A binder for this site on a metal-sensitive transcriptional regulator from an Actinomycetota bacterium has to cover a chemically mixed surface. The target's helices expose leucine, isoleucine and valine side chains, which are favorable to bury, alongside glutamate and arginine, which are costly to take out of water without a partner.

Target sequence: MVFREPEVPPMQTSEETKKAQVNRLRRIEGQVRGLQRLIEDDNDCVDVLTQVSATTRALESFAIQLVEQHLQACVREASQDGVDPEAKVMEITAAIARLVRS

Starting design, a 94-residue minibinder: PTAKQLIKVYNAARKLSKSRLLLRIFKDGHKKIKKMLKAYLKKAKAGNATKKLMKQIHFMKVFLKNLKKQIKKTKKDIKEEEKELEEAIEEAAS

Predicted starting complex, target first:
């Protein structure tokens, strides 16, 4: 009797993932355009800095989503022959630390 | 305060901000991998324990252990960097 491997649900395609990432960045671009208007309208410095902080947090949230998607892909690929899990995990987390701290 | 003092405060604050972001990344990663592990373990217990699934489960366990170490290290770095920032602010205010 041949055991049939269960069908793994497909992840978002690379094109669907790219579209979602670009759409998120377009929303952040709108936040930067809003900052331009705040400056043009002579808004108070505190109000401008508040919007800078919000935009910074939006970019950080985008970065977290990118890393999350990459980590999930790494788990899915972990079944490949020749992958040393301890070495791979150390490589991934060290690379993330270097990129964020550069 | 002097320009050098203000630059020191700015650099300390930027360093701390980067470490705080890194902590958020590692914590979010740990949470998501933990949820994924729970789901995969449930699937394995239900009789779908393929070689592929078991390799993925092992990888996630190793990943969570490493992420916990990284979270602890990053928290320690933040504590040191908070002290560095406070010292820089005190120097600029004196």
């Amino acid at each position: 009797m041949v055991f049939r491997e269960p069908e793994v649900p497909p992840m978002q395609t690379s094109e669907e993932t790219k579209k979602a990432q670009v759409n998120r960045l377009r929303r952040i671009e709108g936040q930067v355009r809003g900052l331009q208007r705040l400056i043009e309208d002579d808004n108070d410095c505190v109000d401008v800095l508040t919007q800078v902080s919000a935009t910074t947090r939006a970019l950080e949230s985008f970065a977290i989503q990118l890393v999350e998607q990459h980590l999930q892909a790494c788990v899915r690929e972990a079944s490949q022959d020749g992958v040393d899990p301890e070495a791979k995990v150390m490589e991934i987390t060290a690379a993330i630390a270097r990129l964020v701290r550069s | 305060p002097t320009a050098k003092q203000l630059i020191k405060v700015y650099n300390a604050a930027r360093k701390l901000s980067k470490s705080r972001l890194l902590l958020r990344i590692f914590k979010d990663g740990h949470k998501k991998i933990k949820k994924m592990l729970k789901a995969y373990l449930k699937k394995a217990k239900a009789g779908n324990a393929t070689k592929k699934l078991m390799k993925q489960i092992h990888f996630m366990k190793v990943f969570l252990k490493n992420l916990k170490k990284q979270i602890k290290k990053t928290k320690k770095d933040i504590k040191e960097e908070e002290k560095e920032l406070e010292e820089a602010i005190e120097e600029a205010a004196s």

All structures and outcomes here are computed, with changes in binding judged from predicted complexes and never measured at the bench. The binder meets the target with two helices, the first supplying the contacts from Lys18 to Met36 and the second those from Lys52 to Asp77. Every mutation is in the binder. Each variant is made from and compared with the working design, meaning the best one so far.

Leu21Phe comes out ahead of the starting design in the prediction. Leu21, in the binder's first helix, lies against the target's Glu60 and Val100. The phenyl ring keeps both contacts and also reaches Ile64, so the gain plausibly comes from covering more nonpolar surface. Elsewhere, the binder's Gln56 picks up a contact with the target's Val75. This variant becomes the working design.

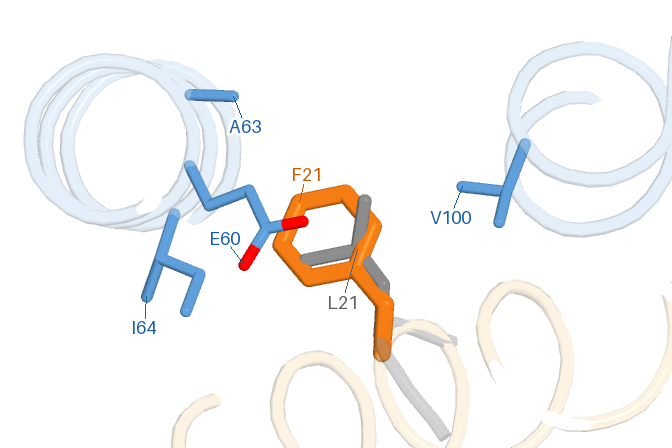
Leu21Phe near the target's Glu60, Ala63, Ile64 and Val100, with the old side chain in gray, the new one in orange and target residues in blue. Here and below, any dashes link polar atoms that lie close in one sampled model; the text counts only contacts that most of the models share.

Met36Leu leaves the score essentially unchanged. Methionine, further along the first helix, touches the target's Gln72 and Val75. Leucine holds on to Val75 but exchanges Gln72 for Pro6, in a loop near the target's N-terminus. Either nonpolar side chain appears adequate here, and Met36 stays.

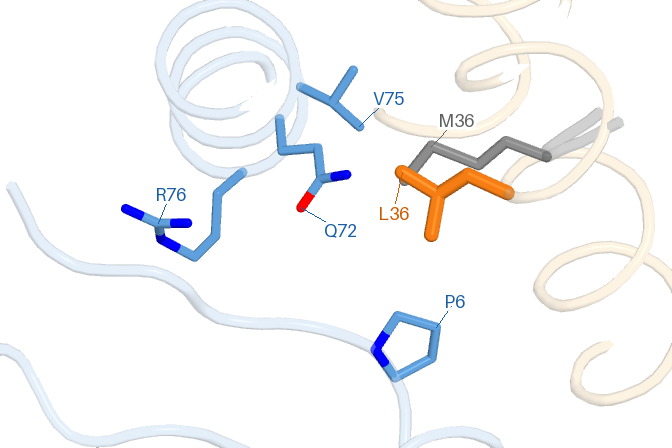
Met36Leu with the target's Pro6, Gln72, Val75 and Arg76.

Leu22Tyr falls far behind in the prediction. Leu22 sits in the first helix among the target's Ile96, Ala97, Val100 and Arg101. Tyrosine adds a hydrogen bond to the Ala97 backbone but no longer rests on Arg101. The binder's Lys18 also loses its packing against that arginine, Ser19 its hydrogen bond to it, and Gln70 its contact with the target's Thr93. The longer, rigid side chain seems to fit poorly and unsettle its neighbors.

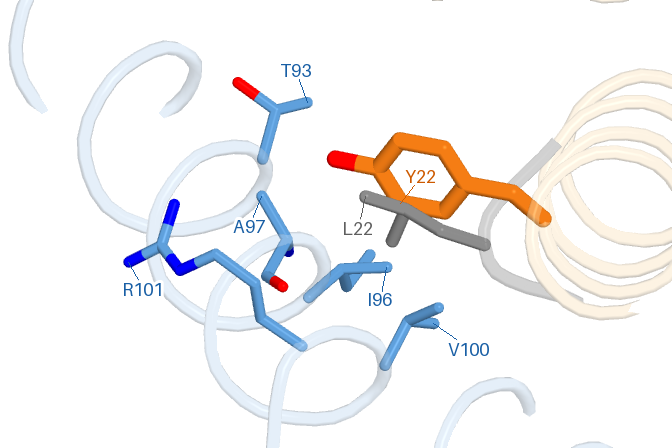
Leu22Tyr with the target's Thr93, Ile96, Ala97, Val100 and Arg101.

Phe63Arg is greatly inferior by the score. In the working design, Phe63 projects from the second helix onto the target's Leu71, Val89 and Ile92. Arginine still meets Leu71 and Val89 and forms a hydrogen bond to Thr93, but leaves Ile92. The binder's Gln56 also loses its hydrogen bond to the target. Placing a charge among aliphatic side chains probably costs much more than the new bond returns.

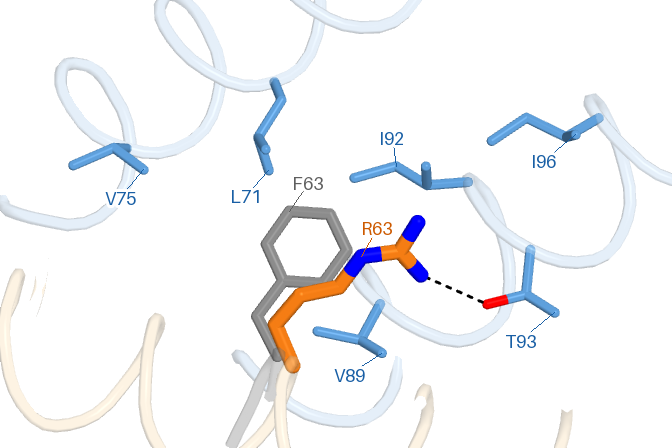
Phe63Arg with the target's Leu71, Val75, Val89, Ile92, Thr93 and Ile96.

Gln56Tyr comes out behind the working design. The glutamine, in the second helix, touches the target's Val75 and hydrogen-bonds to the backbone of Arg76. Tyrosine gives up both interactions and lies against Arg76 and Ser79, while the binder's Ile25, Met36 and Lys52 each shed a contact. A bulky ring apparently cannot replace an amide placed to meet the target's main chain.

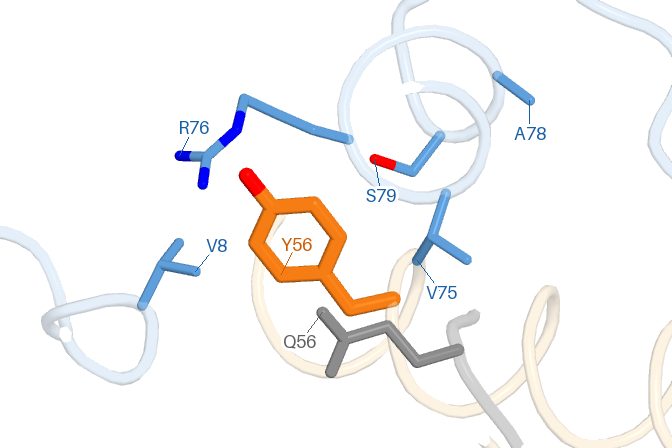
Gln56Tyr with the target's Val8, Val75, Arg76, Ala78 and Ser79.

With Leu22Ile, the design drops a long way behind in the prediction. Isoleucine retains the target's Val100 and Arg101 but misses Ile96 and Ala97, and the binder's Lys18 loses its hydrogen bond to the Ser102 backbone. Ile25 of the binder now touches Ile96, evidently without making up the loss. The two isomers differ in where they branch, so this result and the tyrosine one suggest that position 22 depends on leucine's shape as well as its hydrophobicity.

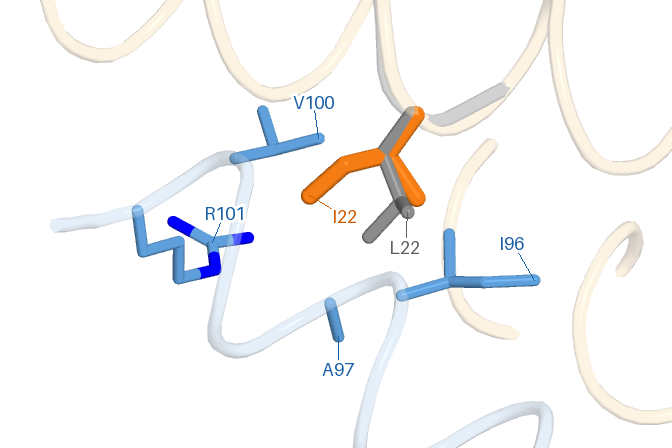
Leu22Ile with the target's Ile96, Ala97, Val100 and Arg101.

Lys32Arg is level with the working design by the score. Lys32, in the first helix, forms a salt bridge with the target's Glu68 in the starting model, but only rests against it in the working design. Arginine restores the bridge, while the binder's Gln56 slips off Val75. The ion pair brings no evident benefit, perhaps because water competes well for both charges, and the mutation is not kept.

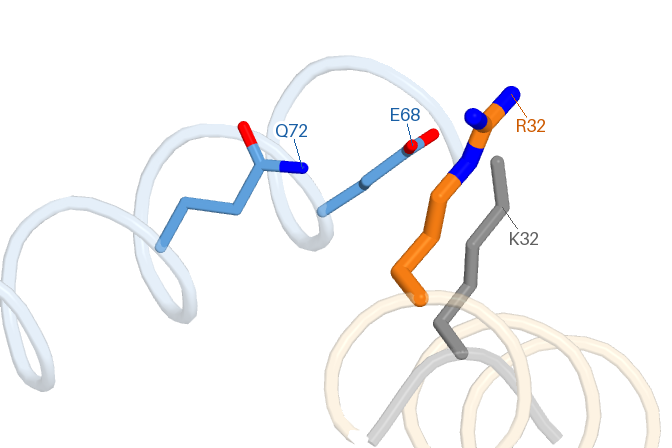
Lys32Arg with the target's Glu68 and Gln72.

Phe21Ile is inferior by the score. Isoleucine reaches only the target's Val100, leaving Glu60 and Ile64. The surroundings rearrange: the binder's Ile25 moves from Val67 to Ile64, Arg24 loses its salt bridge to Glu60, and Lys32 gains one to Glu68. A compact, beta-branched side chain appears too short to span the surface that phenylalanine covers.

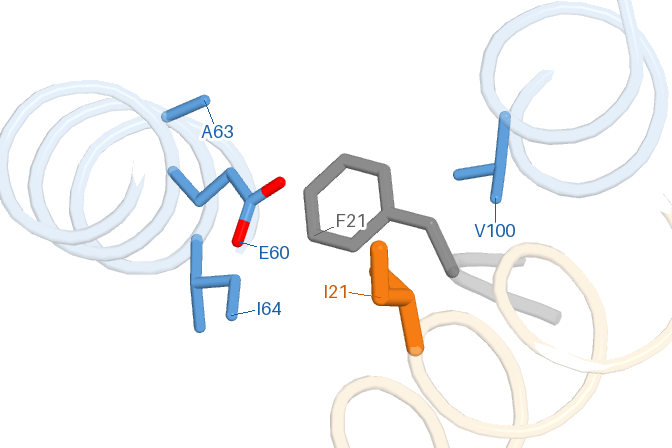
Phe21Ile with the target's Glu60, Ala63, Ile64 and Val100.

Asn66Phe ends up behind in the prediction. Asn66, in the second helix, lies on the target's Val89 and makes a hydrogen bond to Thr93. Phenylalanine keeps Val89 and adds Met90, but cannot make that bond. The extra nonpolar contact seems to be worth less here than a small polar partner for the threonine.

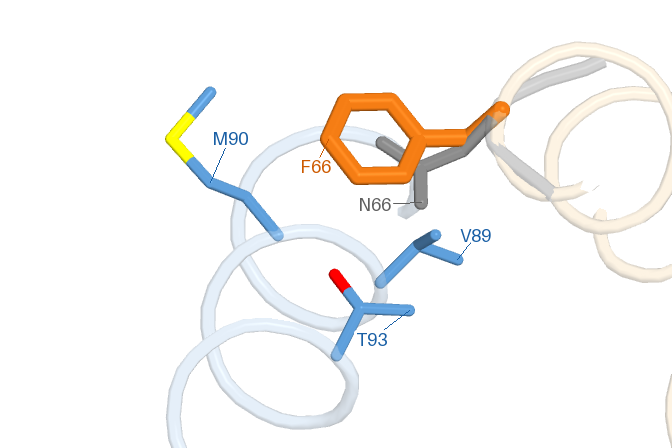
Asn66Phe with the target's Val89, Met90 and Thr93.

Phe21His trails the working design by a wide margin. Histidine only grazes the target's Val100 and has no contact with Glu60 or Ile64. The binder's Arg24 comes away from those same two residues, and Ile25 again shifts from Val67 to Ile64. The imidazole is aromatic but smaller and much more polar than a phenyl ring. Together with the leucine and isoleucine results, this suggests that position 21 needs both reach and hydrophobicity.

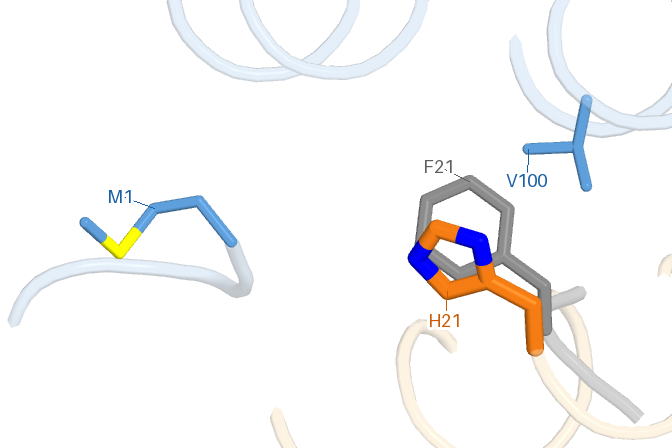
Phe21His, with the old binder laid onto the new pose and the target's Met1 and Val100 drawn.

Lys18Arg makes no appreciable difference in the prediction. Lys18, in the first helix, lies along the target's Arg101 and hydrogen-bonds to the backbone of the C-terminal Ser102. Arginine does the same and adds both a contact with Val100 and a hydrogen bond to the Arg101 backbone. The additions may be too exposed to matter, and lysine is retained.

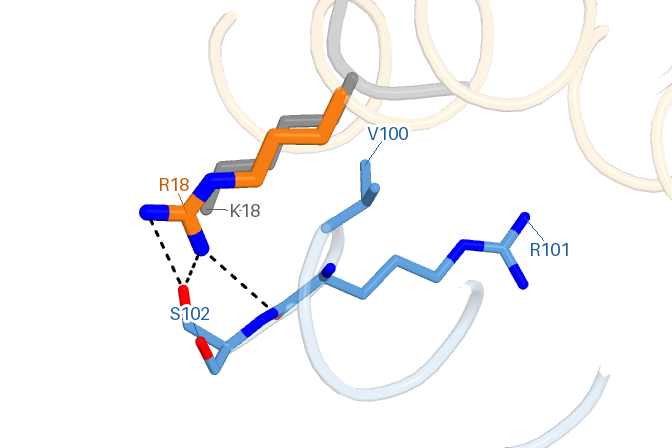
Lys18Arg with the target's Val100, Arg101 and Ser102.

Lys55Glu ties, more or less, with the working design. Lys55 reaches from the second helix to a target loop, where it touches Ser79 and forms a salt bridge with Asp81. Glutamate loses both interactions and puts a negative charge near the aspartate. That a charge reversal is tolerated suggests this pair contributes little, possibly because solvent screens it. The mutation is not carried forward.

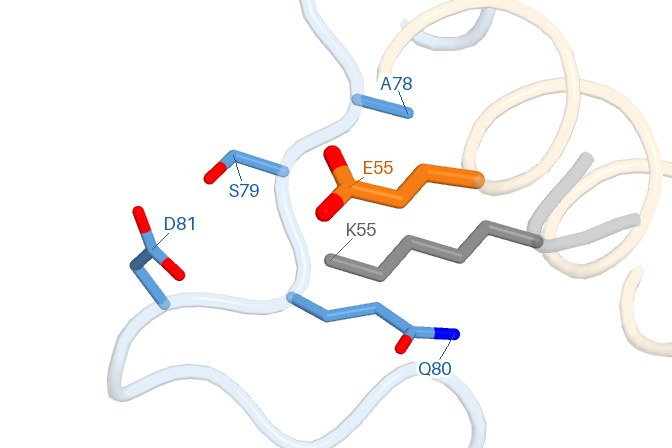
Lys55Glu with the target's Ala78, Ser79, Gln80 and Asp81.

Lys32Leu is superior by the score. Like the lysine, leucine rests on the target's Glu68, and it also contacts Gln72. Meanwhile the binder's Ile25 trades Val67 for Ile96, a contact also seen in several inferior variants and so unlikely to explain the gain alone. Since arginine's salt bridge brought nothing, the likelier reading is that this position benefits from nonpolar packing against the carbon portions of these polar side chains. Leu32 joins Phe21 in the working design.

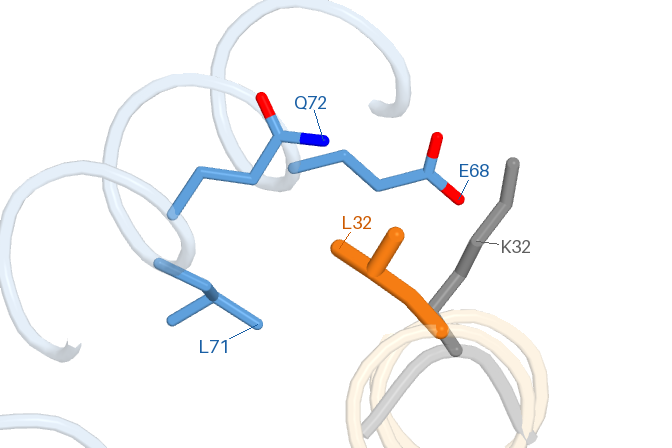
Lys32Leu with the target's Glu68, Leu71 and Gln72.

Gln56Trp lands far behind the new working design. Tryptophan touches and hydrogen-bonds to the target's Ser79, abandoning Val75 and the Arg76 backbone. The binder's Phe59 also loses its contact with Cys74, and Phe63 its contact with Ile92. As with tyrosine, a large ring replaces the backbone hydrogen bond with interactions at Ser79, and here its bulk seems to loosen the nonpolar packing further along the second helix.

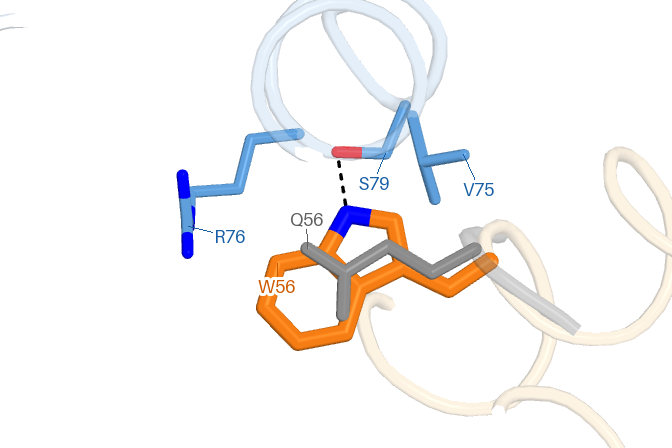
Gln56Trp with the target's Val75, Arg76 and Ser79.

Phe26Tyr comes out roughly even in the prediction. Phe26, in the first helix, lies on the target's Thr93 and Ile96. Tyrosine stays on Thr93 and hydrogen-bonds to its backbone, but loses Ile96. The polar gain and the nonpolar loss may cancel, and the working design keeps phenylalanine.

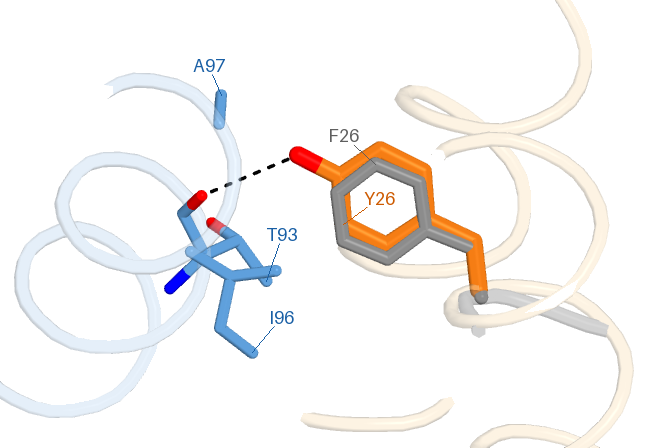
Phe26Tyr with the target's Thr93, Ile96 and Ala97.

By the score, Phe59His is much inferior. Phe59, in the second helix, nestles among the target's Cys74, Val75, Ala78, Pro85, Lys88 and Val89. Histidine keeps only Ala78 and Pro85, and the binder's His58 and Val62 both come off Pro85. The smaller, polar ring probably underfills this largely nonpolar pocket and pays a price for leaving water.

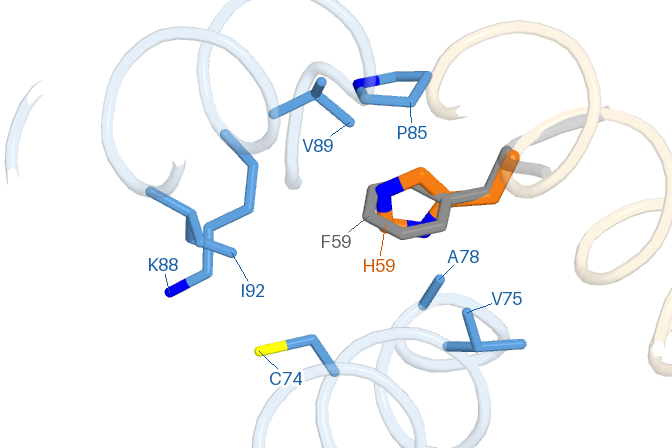
Phe59His with the target's Cys74, Val75, Ala78, Pro85, Lys88, Val89 and Ile92.

Thr74Val puts the design neither ahead nor behind. This second-helix position only brushes the target's Arg101 with either side chain, so replacing a hydroxyl with a methyl changes little locally. New contacts appear far away, between the binder's Lys35 and the target's Val8 and in a salt bridge from the binder's Lys42 to Glu7, but the contacts at position 74 do not explain them. Threonine stays.

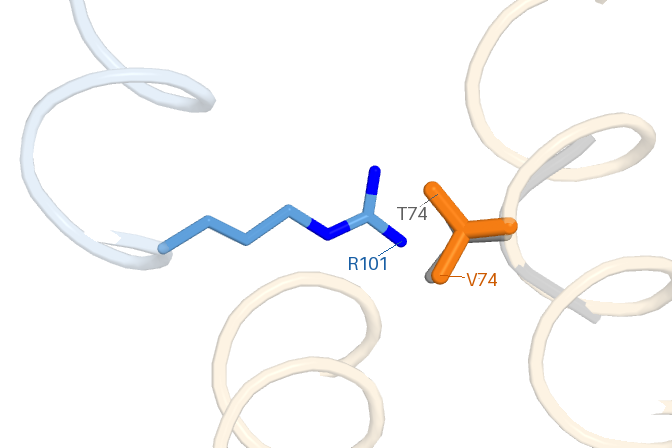
Thr74Val with the target's Arg101.

Phe63Trp comes out behind in the prediction. Tryptophan meets the same target residues as phenylalanine, Leu71, Val89 and Ile92, so its own contacts do not account for the decline. The losses are elsewhere, as the binder's Gln56 leaves Val75, Val62 leaves Pro85 and Gln70 leaves Thr93. The larger ring may prop the second helix away from the target. Taken with the arginine result, this points to a nonpolar site that phenylalanine already fills.

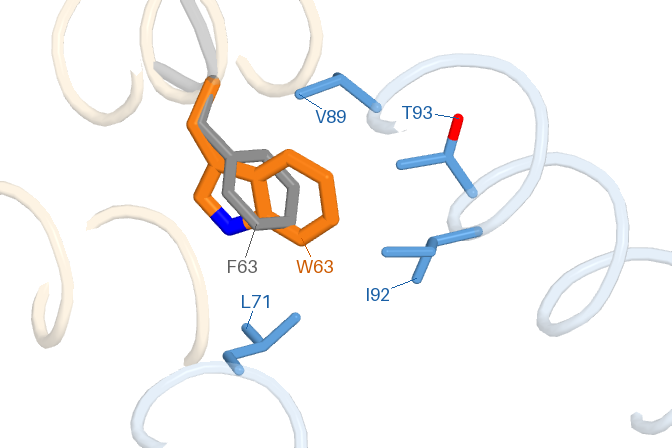
Phe63Trp with the target's Leu71, Val89, Ile92 and Thr93.

The best design overall is Leu21Phe/Lys32Leu. It comes out ahead of the starting design in the prediction, and its interface is modelled with confidence.

Final sequence: PTAKQLIKVYNAARKLSKSRFLLRIFKDGHKLIKKMLKAYLKKAKAGNATKKLMKQIHFMKVFLKNLKKQIKKTKKDIKEEEKELEEAIEEAAS

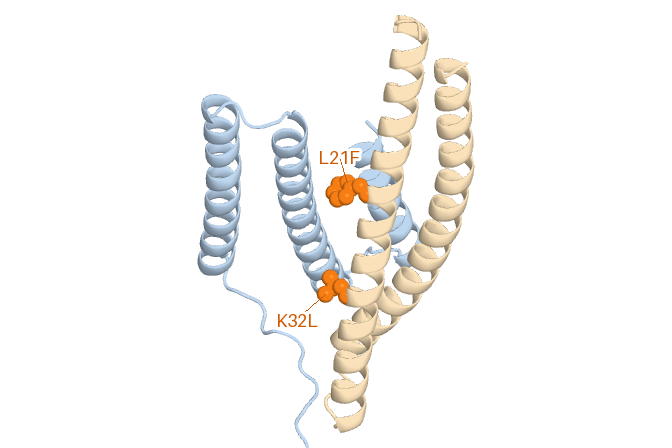
The final complex, with the target in pale blue, the binder in pale orange and the side chains that differ from the start as orange spheres.

On this target, the predictions favor a binder anchored by closely fitted nonpolar side chains. In the first helix, that means phenylalanine at 21 to span the target's Glu60, Ile64 and Val100, leucine at 22 against Ile96, Ala97, Val100 and Arg101, and leucine at 32 across Glu68 and Gln72. In the second helix, it means phenylalanine at 59 in the pocket between Val75, Pro85 and Val89, and another at 63 on Leu71, Val89 and Ile92. Modest polar side chains are preferred at two places, with the binder's Gln56 bonded to the target's Arg76 backbone and its Asn66 to Thr93. Positions 18, 26, 36, 55 and 74 each tolerate the one substitution tried, and adding a salt bridge at 32 or removing one at 55 does little to predicted binding.

The predictions disfavor polar or charged replacements for the phenylalanines at 21, 59 and 63, and isoleucine at 21 or 22. They also argue against oversized rings at 22 and 63, and against aromatic residues in place of the amides at 56 and 66.